Side-chain changes in a nanobody designed against peptidylprolyl isomerase

The target, peptidylprolyl isomerase from Eutheria (possibly a single domain): MGVQVETISPGDGRTFPKRGQTCVVHYTGMLEDGKKFDSSRDRNKPFKFMLGKQEVIRGWEEGVAQMSVGQRAKLTISPDYAYGATGHPGIIPPNATLVFDVELLKLE

The starting nanobody, numbered sequentially rather than by an antibody scheme: QLQLVESGGGLVQAGGSLRLSCTASGSTYYMGWFRQGPGKEREFVAVILSNDGKTYYVDSVKGRFTISRDNAKNTLYLQMNSLKSEDTAVYYCAALEYLVERDFYWGKGTRVTVSS

In silico complex, binder last:
Amino acid sequence: MGVQVETISPGDGRTFPKRGQTCVVHYTGMLEDGKKFDSSRDRNKPFKFMLGKQEVIRGWEEGVAQMSVGQRAKLTISPDYAYGATGHPGIIPPNATLVFDVELLKLE
Amino acid sequence: QLQLVESGGGLVQAGGSLRLSCTASGSTYYMGWFRQGPGKEREFVAVILSNDGKTYYVDSVKGRFTISRDNAKNTLYLQMNSLKSEDTAVYYCAALEYLVERDFYWGKGTRVTVSS
Repeated sequence: MGVQVETISPGDGRTFPKRGQTCVVHYTGMLEDGKKFDSSRDRNKPFKFMLGKQEVIRGWEEGVAQMSVGQRAKLTISPDYAYGATGHPGIIPPNATLVFDVELLKLE
Repeated sequence: QLQLVESGGGLVQAGGSLRLSCTASGSTYYMGWFRQGPGKEREFVAVILSNDGKTYYVDSVKGRFTISRDNAKNTLYLQMNSLKSEDTAVYYCAALEYLVERDFYWGKGTRVTVSS
């Protein structure tokens, strides 16, 4: 299924990330049951990644590209767009569907 | 870029002990050990999480290996006791700063040889 993007709060509707731009986000990552595994808000530090460089999982590459600046969205990401059958031992089980609350703060 | 430097590998007799170290050049969230034995794929050994200090181990090392971390030094340890010949491998330190990152950062590895 890939990634499903559901708006929590709208963005400007016109400024979307392009390949090569740095996306600055806040996020909270959760398992399907709502258990949090990571959050940039808990770290009190926005996360940055360059779109199109495969620095992040595929669900983020495709999901964040659909967001406009200022948007907060729920990204539901199938295992093959996340960590697949391997997961991350101890924290992300095999074949886990992940849910991210992502806010696109700005582009740089 | 996050850099990981392992040390502490060597030759040890079965039943012996060895302690591995890994120093990270920056902050990490998921930090652990993987190993690759001769002719085998790389496999998970142990991990410790920075947020709550919880540890996880592959079943074959439970009760024999202990992972720990010195957050002030950004240093990860693996205390290996009751070593067996099947523990012979190159041991790799692995880390993620953020779980959303696609690829682990890897060290160059440190060789452990367990002789009978």

All structures and effects on binding described here come from computational prediction, not from laboratory measurement.

Trial 1 makes Y30I+L99N in the binder. Y30 lies against target H88, P89 and I91 and hydrogen-bonds to the P89 backbone, while L99 touches target F37 and I91 and bonds through its backbone to D38 and Y83. With these changes, the predicted association deteriorates sharply. No reliable bound arrangement emerges, possibly because a ring and a nonpolar side chain both leave the surface around target I91.

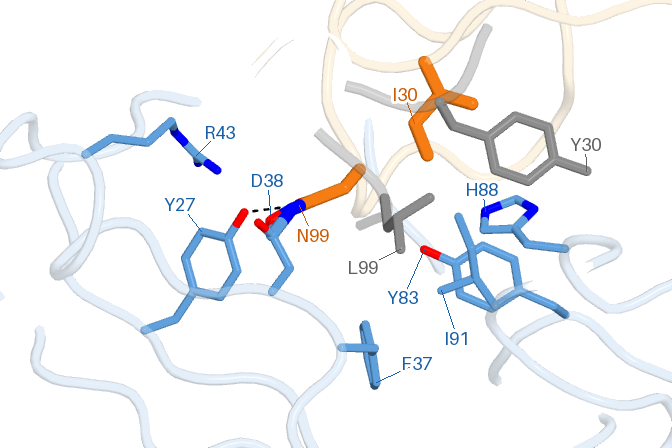
L99N and Y30I near target F37, H88 and I91, with old side chains gray, new ones orange and target residues blue. In every panel, a dashed line is a polar contact in that particular model; a bond that most other predictions lack is treated as absent in the text.

Trial 2 applies L99M+D103N to the starting design, replacing the leucine on target F37 and I91 and an aspartate with no stable contact. The pair strengthens the modelled interaction and gives the new working design. M99 keeps the leucine's contacts and also packs against target D38 and H88, while N103 grazes target Q54. Flexible methionine may fit this surface better, although removal of the negative charge could also contribute.

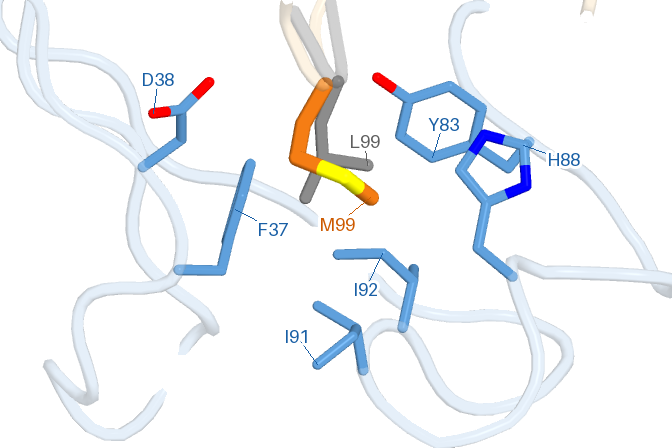
L99M among target F37, D38, H88 and I91.

Trial 3 tests Y30I+R102Q+F104V. Binder Y30 and F104 both touch target H88, and R102 lies along target Q54 and V56, pairing its backbone with that of E55. The set is a heavy loser for predicted binding and is dropped. The binder cannot be placed with confidence, perhaps because it loses both rings beside target H88.

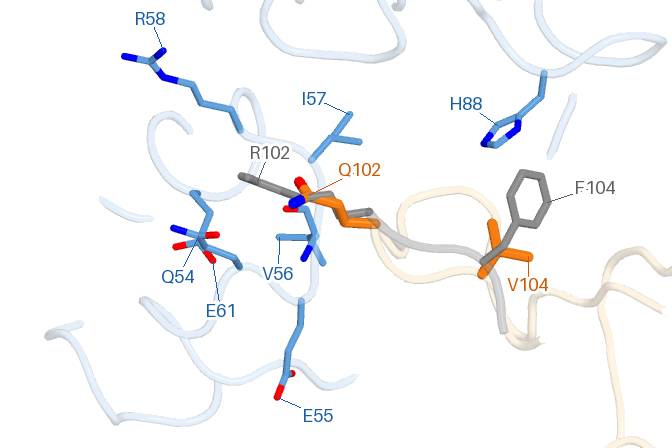
R102Q and F104V with target Q54, E55, V56 and H88.

Trial 4 introduces L49P+Y56R, where the binder touches target I91 and G90, respectively. The computed association becomes much weaker, and the working design stands. Both contacts persist, and R56 bonds to the target G90 backbone, but it also approaches target K35. Elsewhere, binder F34 gains target P89, while Y30 loses target H88 and E97 loses its bond to target R43. Repulsion between positive charges and backbone distortion by proline are both plausible causes.

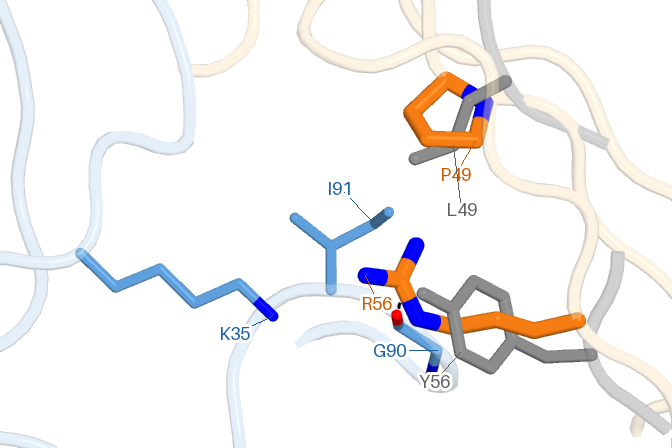
Y56R and L49P with target K35, G90 and I91.

Trial 5 combines Y29F+Y98S+V100A. Binder Y29 bonds to the target F37 backbone and touches D38 and R43. Y98 rests on target Y27, R43 and F47, and V100 occupies a pocket of target F47, V56, I57, W60 and F100. The combination strengthens the predicted interaction and is carried forward.

F29 now contacts target D38 and I91, and S98 hydrogen-bonds to target Y27 while touching F47. A100 retains target W60 and the backbone bond to I57. Binder E101 gains contact with target F47 and a backbone bond to Y83, although E97 loses its bond to target R43. Smaller side chains may let the loop settle better, but no single change can be credited.

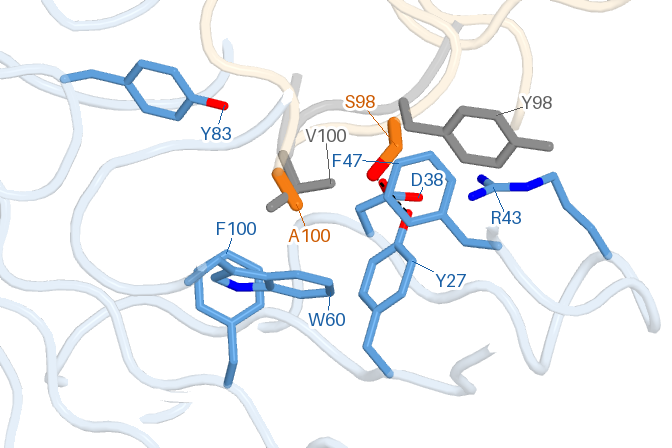
V100A and Y98S among target Y27, F47, W60 and F100.

Trial 6 makes F29Y+S50T+A100V. Binder F29 touches target D38 and I91, S50 has no stable contact, and A100 touches target W60. This set rates as a loser for predicted binding and is not kept. Y29 regains its bond to target F37, V100 fills more of the pocket, and T50 stays uninvolved. Binder Y30 and Y56 lose their bonds to the target backbone at P89 and G90, which suggests a shift in how the binder sits.

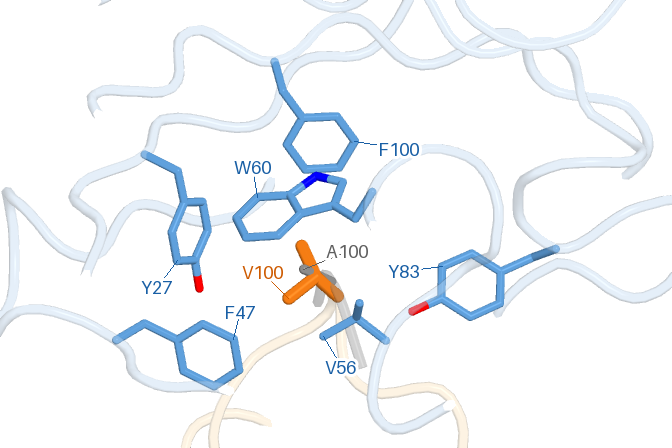
A100V with target F47, V56, W60 and F100.

Trial 7 tests F29R+M99Y+F104T. Binder F29 and M99 share target D38 and I91, M99 also reaches F37 and H88, and F104 leans on target H88. With these changes, the modelled association deteriorates severely, so they are discarded. There is no dependable bound structure to inspect. A rigid tyrosine may crowd the methionine's space, while the other changes remove aromatic packing.

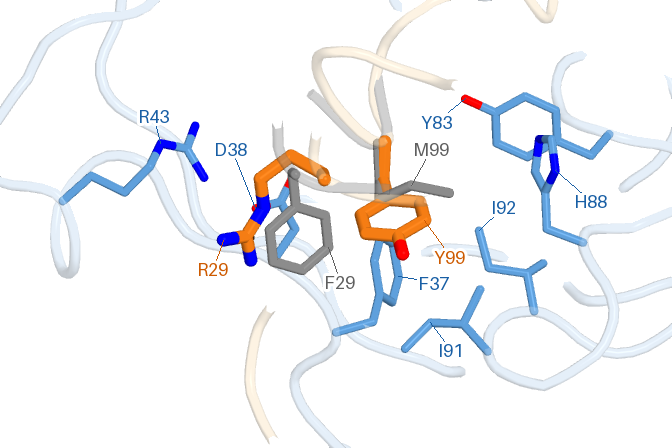
M99Y and F29R near target F37, D38, H88 and I91.

Trial 8 makes the single change E97Q, at a binder residue that only brushes target R43. It strengthens the predicted interaction and joins the working design. Q97 makes the same marginal contact, so the contacts do not explain the gain.

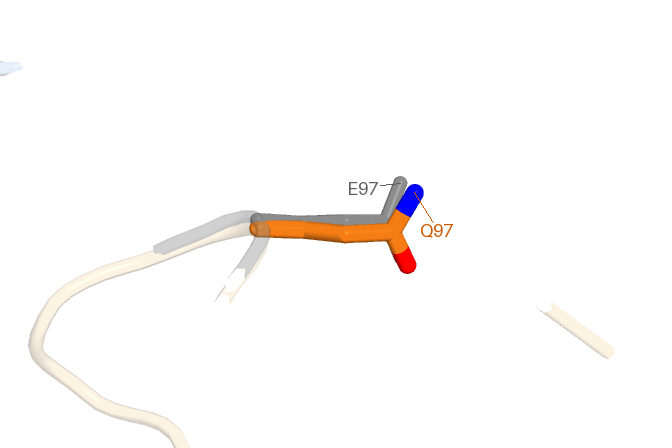
E97Q, with no target residue near enough to be drawn.

Trial 9 introduces F29H+F104Y, altering the binder ring on target D38 and I91 and the one on target H88. The pair is a large loser for computed binding and is set aside. Y104 adds a hydrogen bond to target H88, but H29 loses target I91. The more polar histidine may suit that nonpolar surface poorly, though a cost from Y104 cannot be excluded.

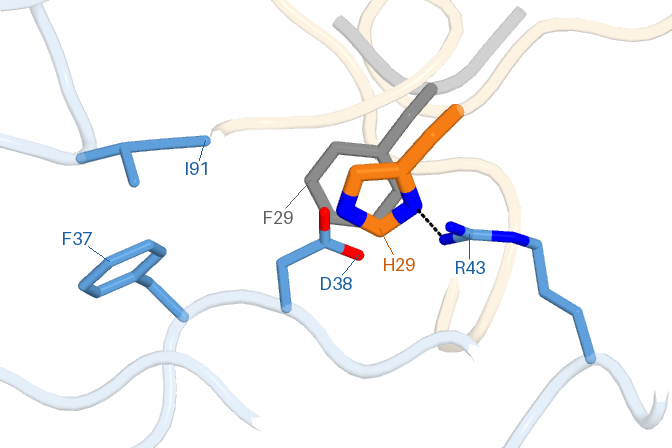
F29H beside target F37, D38, R43 and I91.

Trial 10 applies L49I+K54S. Binder L49 touches target I91, and K54 has no lasting contact. With this pair, the predicted association improves, and both changes are kept. I49 reaches target G90 as well as I91, while S54 remains off the interface. The branching of isoleucine may fit this target loop better, but its effect is not separated from the loss of the lysine's charge.

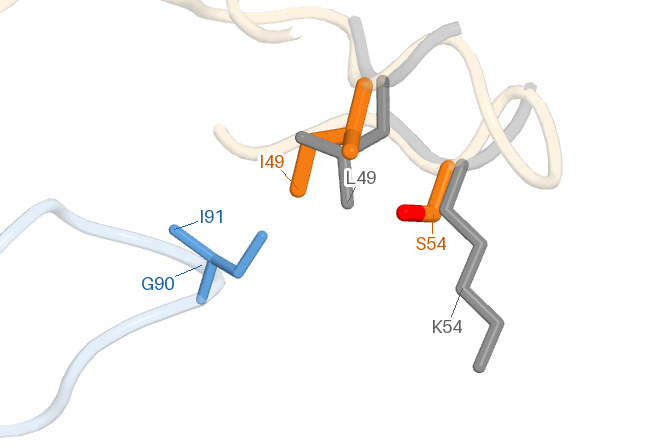
L49I and K54S with target G90 and I91.

Trial 11 tests A100I+R102V. Binder A100 touches target W60, while R102 spans target Q54, V56 and R58, bonding to Q54 and to the backbones of E55 and V56. The changes greatly weaken the modelled interaction and are dropped. I100 adds target Y27, F47, V56 and F100. V102 keeps the backbone pairing and touches target E55, V56 and I57, but loses the arginine's other bonds. Pocket crowding and lost polar contacts may both matter.

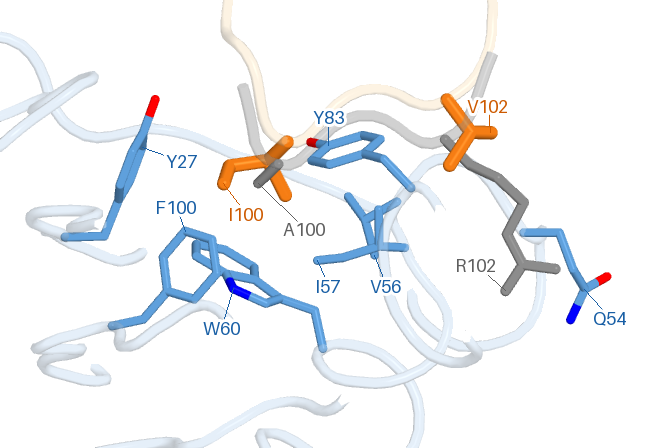
A100I and R102V among target Q54, V56, W60 and F100.

Trial 12 makes F29Y+E101M. Binder F29 lies on target D38 and I91, and E101 touches target F47 with a backbone bond to Y83. The pair is about neutral for predicted binding and is not adopted. Y29 trades target I91 for a bond to the F37 backbone, and M101 reproduces the glutamate's contacts, which suggests that they do not require a charge.

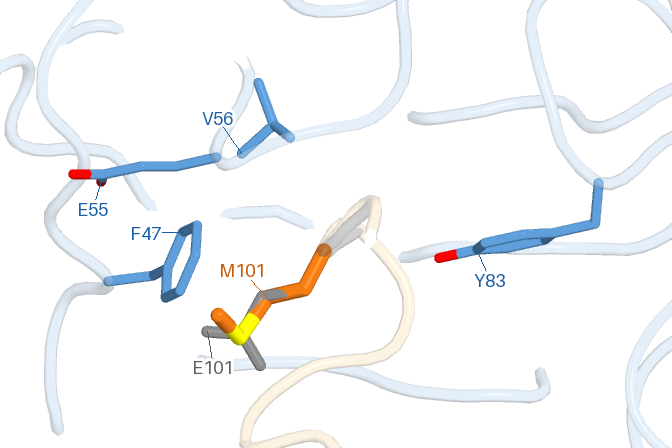
E101M beside target F47, E55, V56 and Y83.

Trial 13 introduces A100M alone, replacing the binder methyl group that rests on target W60. The computed association deteriorates sharply, and alanine stays. M100 preserves the backbone bond to target I57 and adds contacts with target Y27, F47, V56 and F100. This isolated change suggests that, with the loop seated as it is, extra bulk costs more in strain than it returns in nonpolar contact.

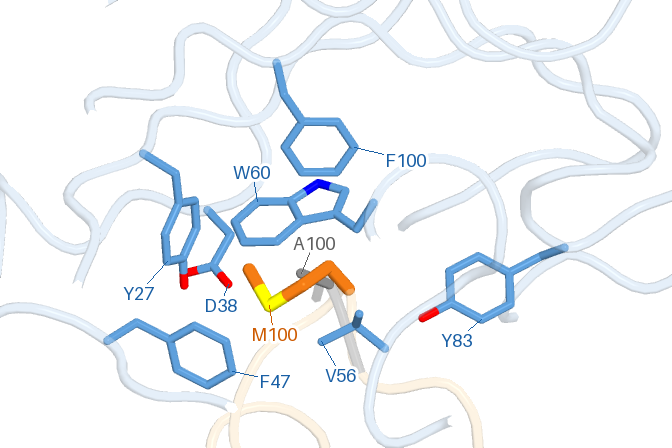
A100M among target Y27, F47, V56, W60 and F100.

Trial 14 makes N51D, where the binder only skims target F37. It leaves the predicted interaction essentially unchanged and is not carried forward. D51 has no stable contact, and binder Y56 gains a bond to the target G90 backbone. Position 51 appears to be peripheral.

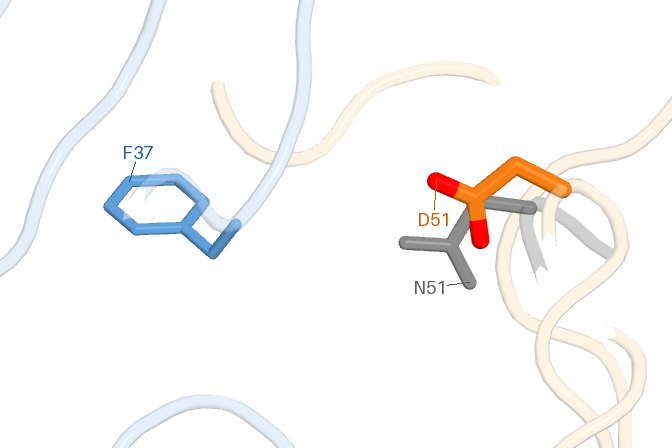
N51D near target F37.

Trial 15 combines Y30R+L96M+N103D. Binder Y30 touches target H88 and I91 and bonds to the P89 backbone, L96 touches target H88, and N103 grazes target Q54 and E55. The set loses heavily in modelled binding and is discarded. R30 keeps the tyrosine's contacts and bonds to target H88, M96 adds target Y83, and M99 gains target Y83 and I92, while D103 loses contact. These mostly added contacts do not explain the decline, though partly burying a charge at position 30 might.

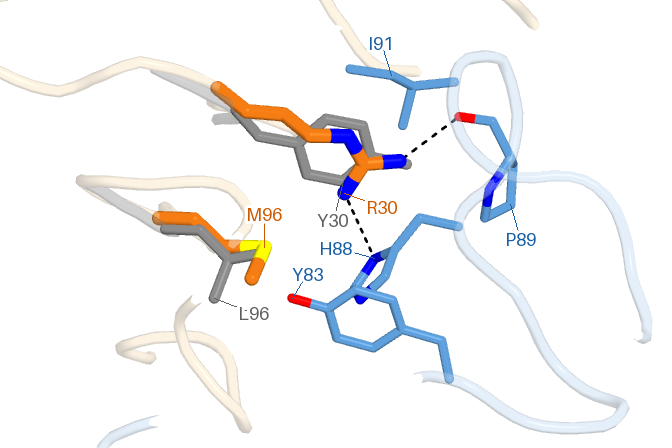
Y30R and L96M with target Y83, H88, P89 and I91.

Trial 16 tests S98Y+A100W. Binder S98 bonds to target Y27 and touches F47, and A100 sits against target W60. With these changes, the predicted association is far poorer, and neither is kept. No trustworthy binding geometry results. Since earlier designs accommodate Y98, overfilling of the pocket by tryptophan is the likelier cause.

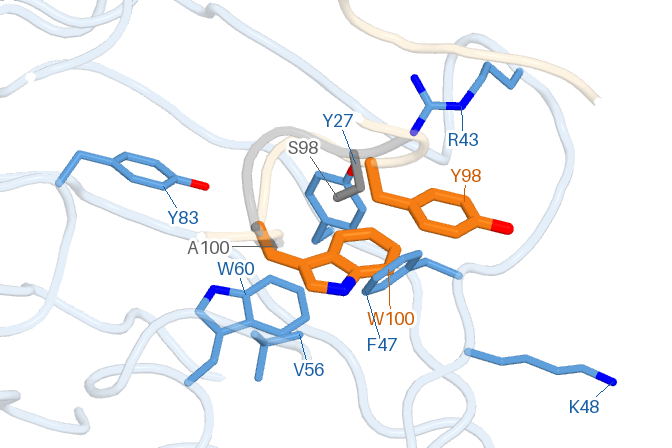
A100W and S98Y laid onto the earlier design's pose, with target Y27, R43, F47 and W60.

Trial 17 applies Y56L+A100Y+R102T. Binder Y56 touches target G90, A100 touches target W60, and R102 runs along target Q54, V56 and R58. The changes greatly weaken the expected interaction, leaving the working design in place. The binder's position is again unresolved, consistent with too much bulk at position 100, although the other changes may share responsibility.

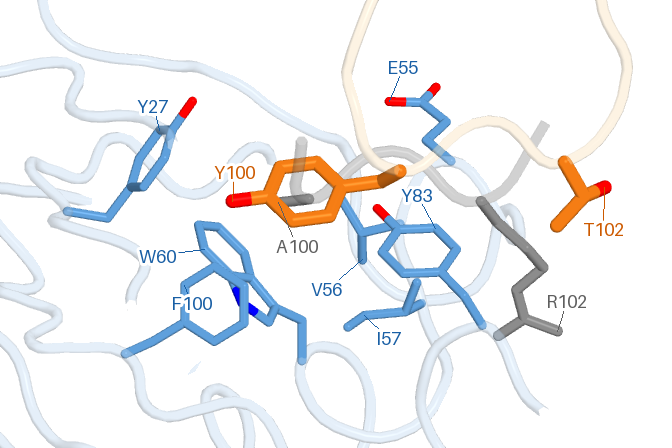
A100Y and R102T near target E55, V56, I57 and W60.

The best design overall carries Y29F+L49I+K54S+E97Q+Y98S+L99M+V100A+D103N. It is predicted to bind far better than the starting nanobody, and its interface is modelled with confidence.

Its sequence is: QLQLVESGGGLVQAGGSLRLSCTASGSTFYMGWFRQGPGKEREFVAVIISNDGSTYYVDSVKGRFTISRDNAKNTLYLQMNSLKSEDTAVYYCAALQSMAERNFYWGKGTRVTVSS

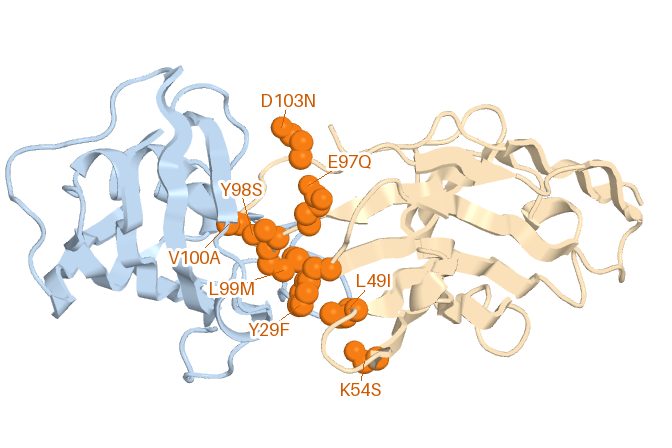
The whole final complex, with the target pale blue, the binder pale orange and side chains that differ from the start as orange spheres.

The predictions favor a binder whose loop at positions 98 to 102 is anchored by backbone hydrogen bonds to target D38, E55, I57 and Y83. Within that loop, they favor a small polar serine at 98 beside target Y27, a flexible methionine at 99 against target F37 and I91, alanine at 100 on target W60, and arginine at 102 along target Q54 to R58. Glutamine is preferred to glutamate at binder position 97, while 51 and 101 appear tolerant.

Around the target loop from H88 to I91, the favored binder surface is aromatic or aliphatic: F29, Y30, F44, I49, Y56, L96 and F104. Most of these preferences rest on grouped changes, and F44 is untested. The predictions argue against new positive charges on that surface, proline at 49 and a shorter residue at 102. They argue most directly against a large side chain at binder position 100, even one that touches more of the pocket.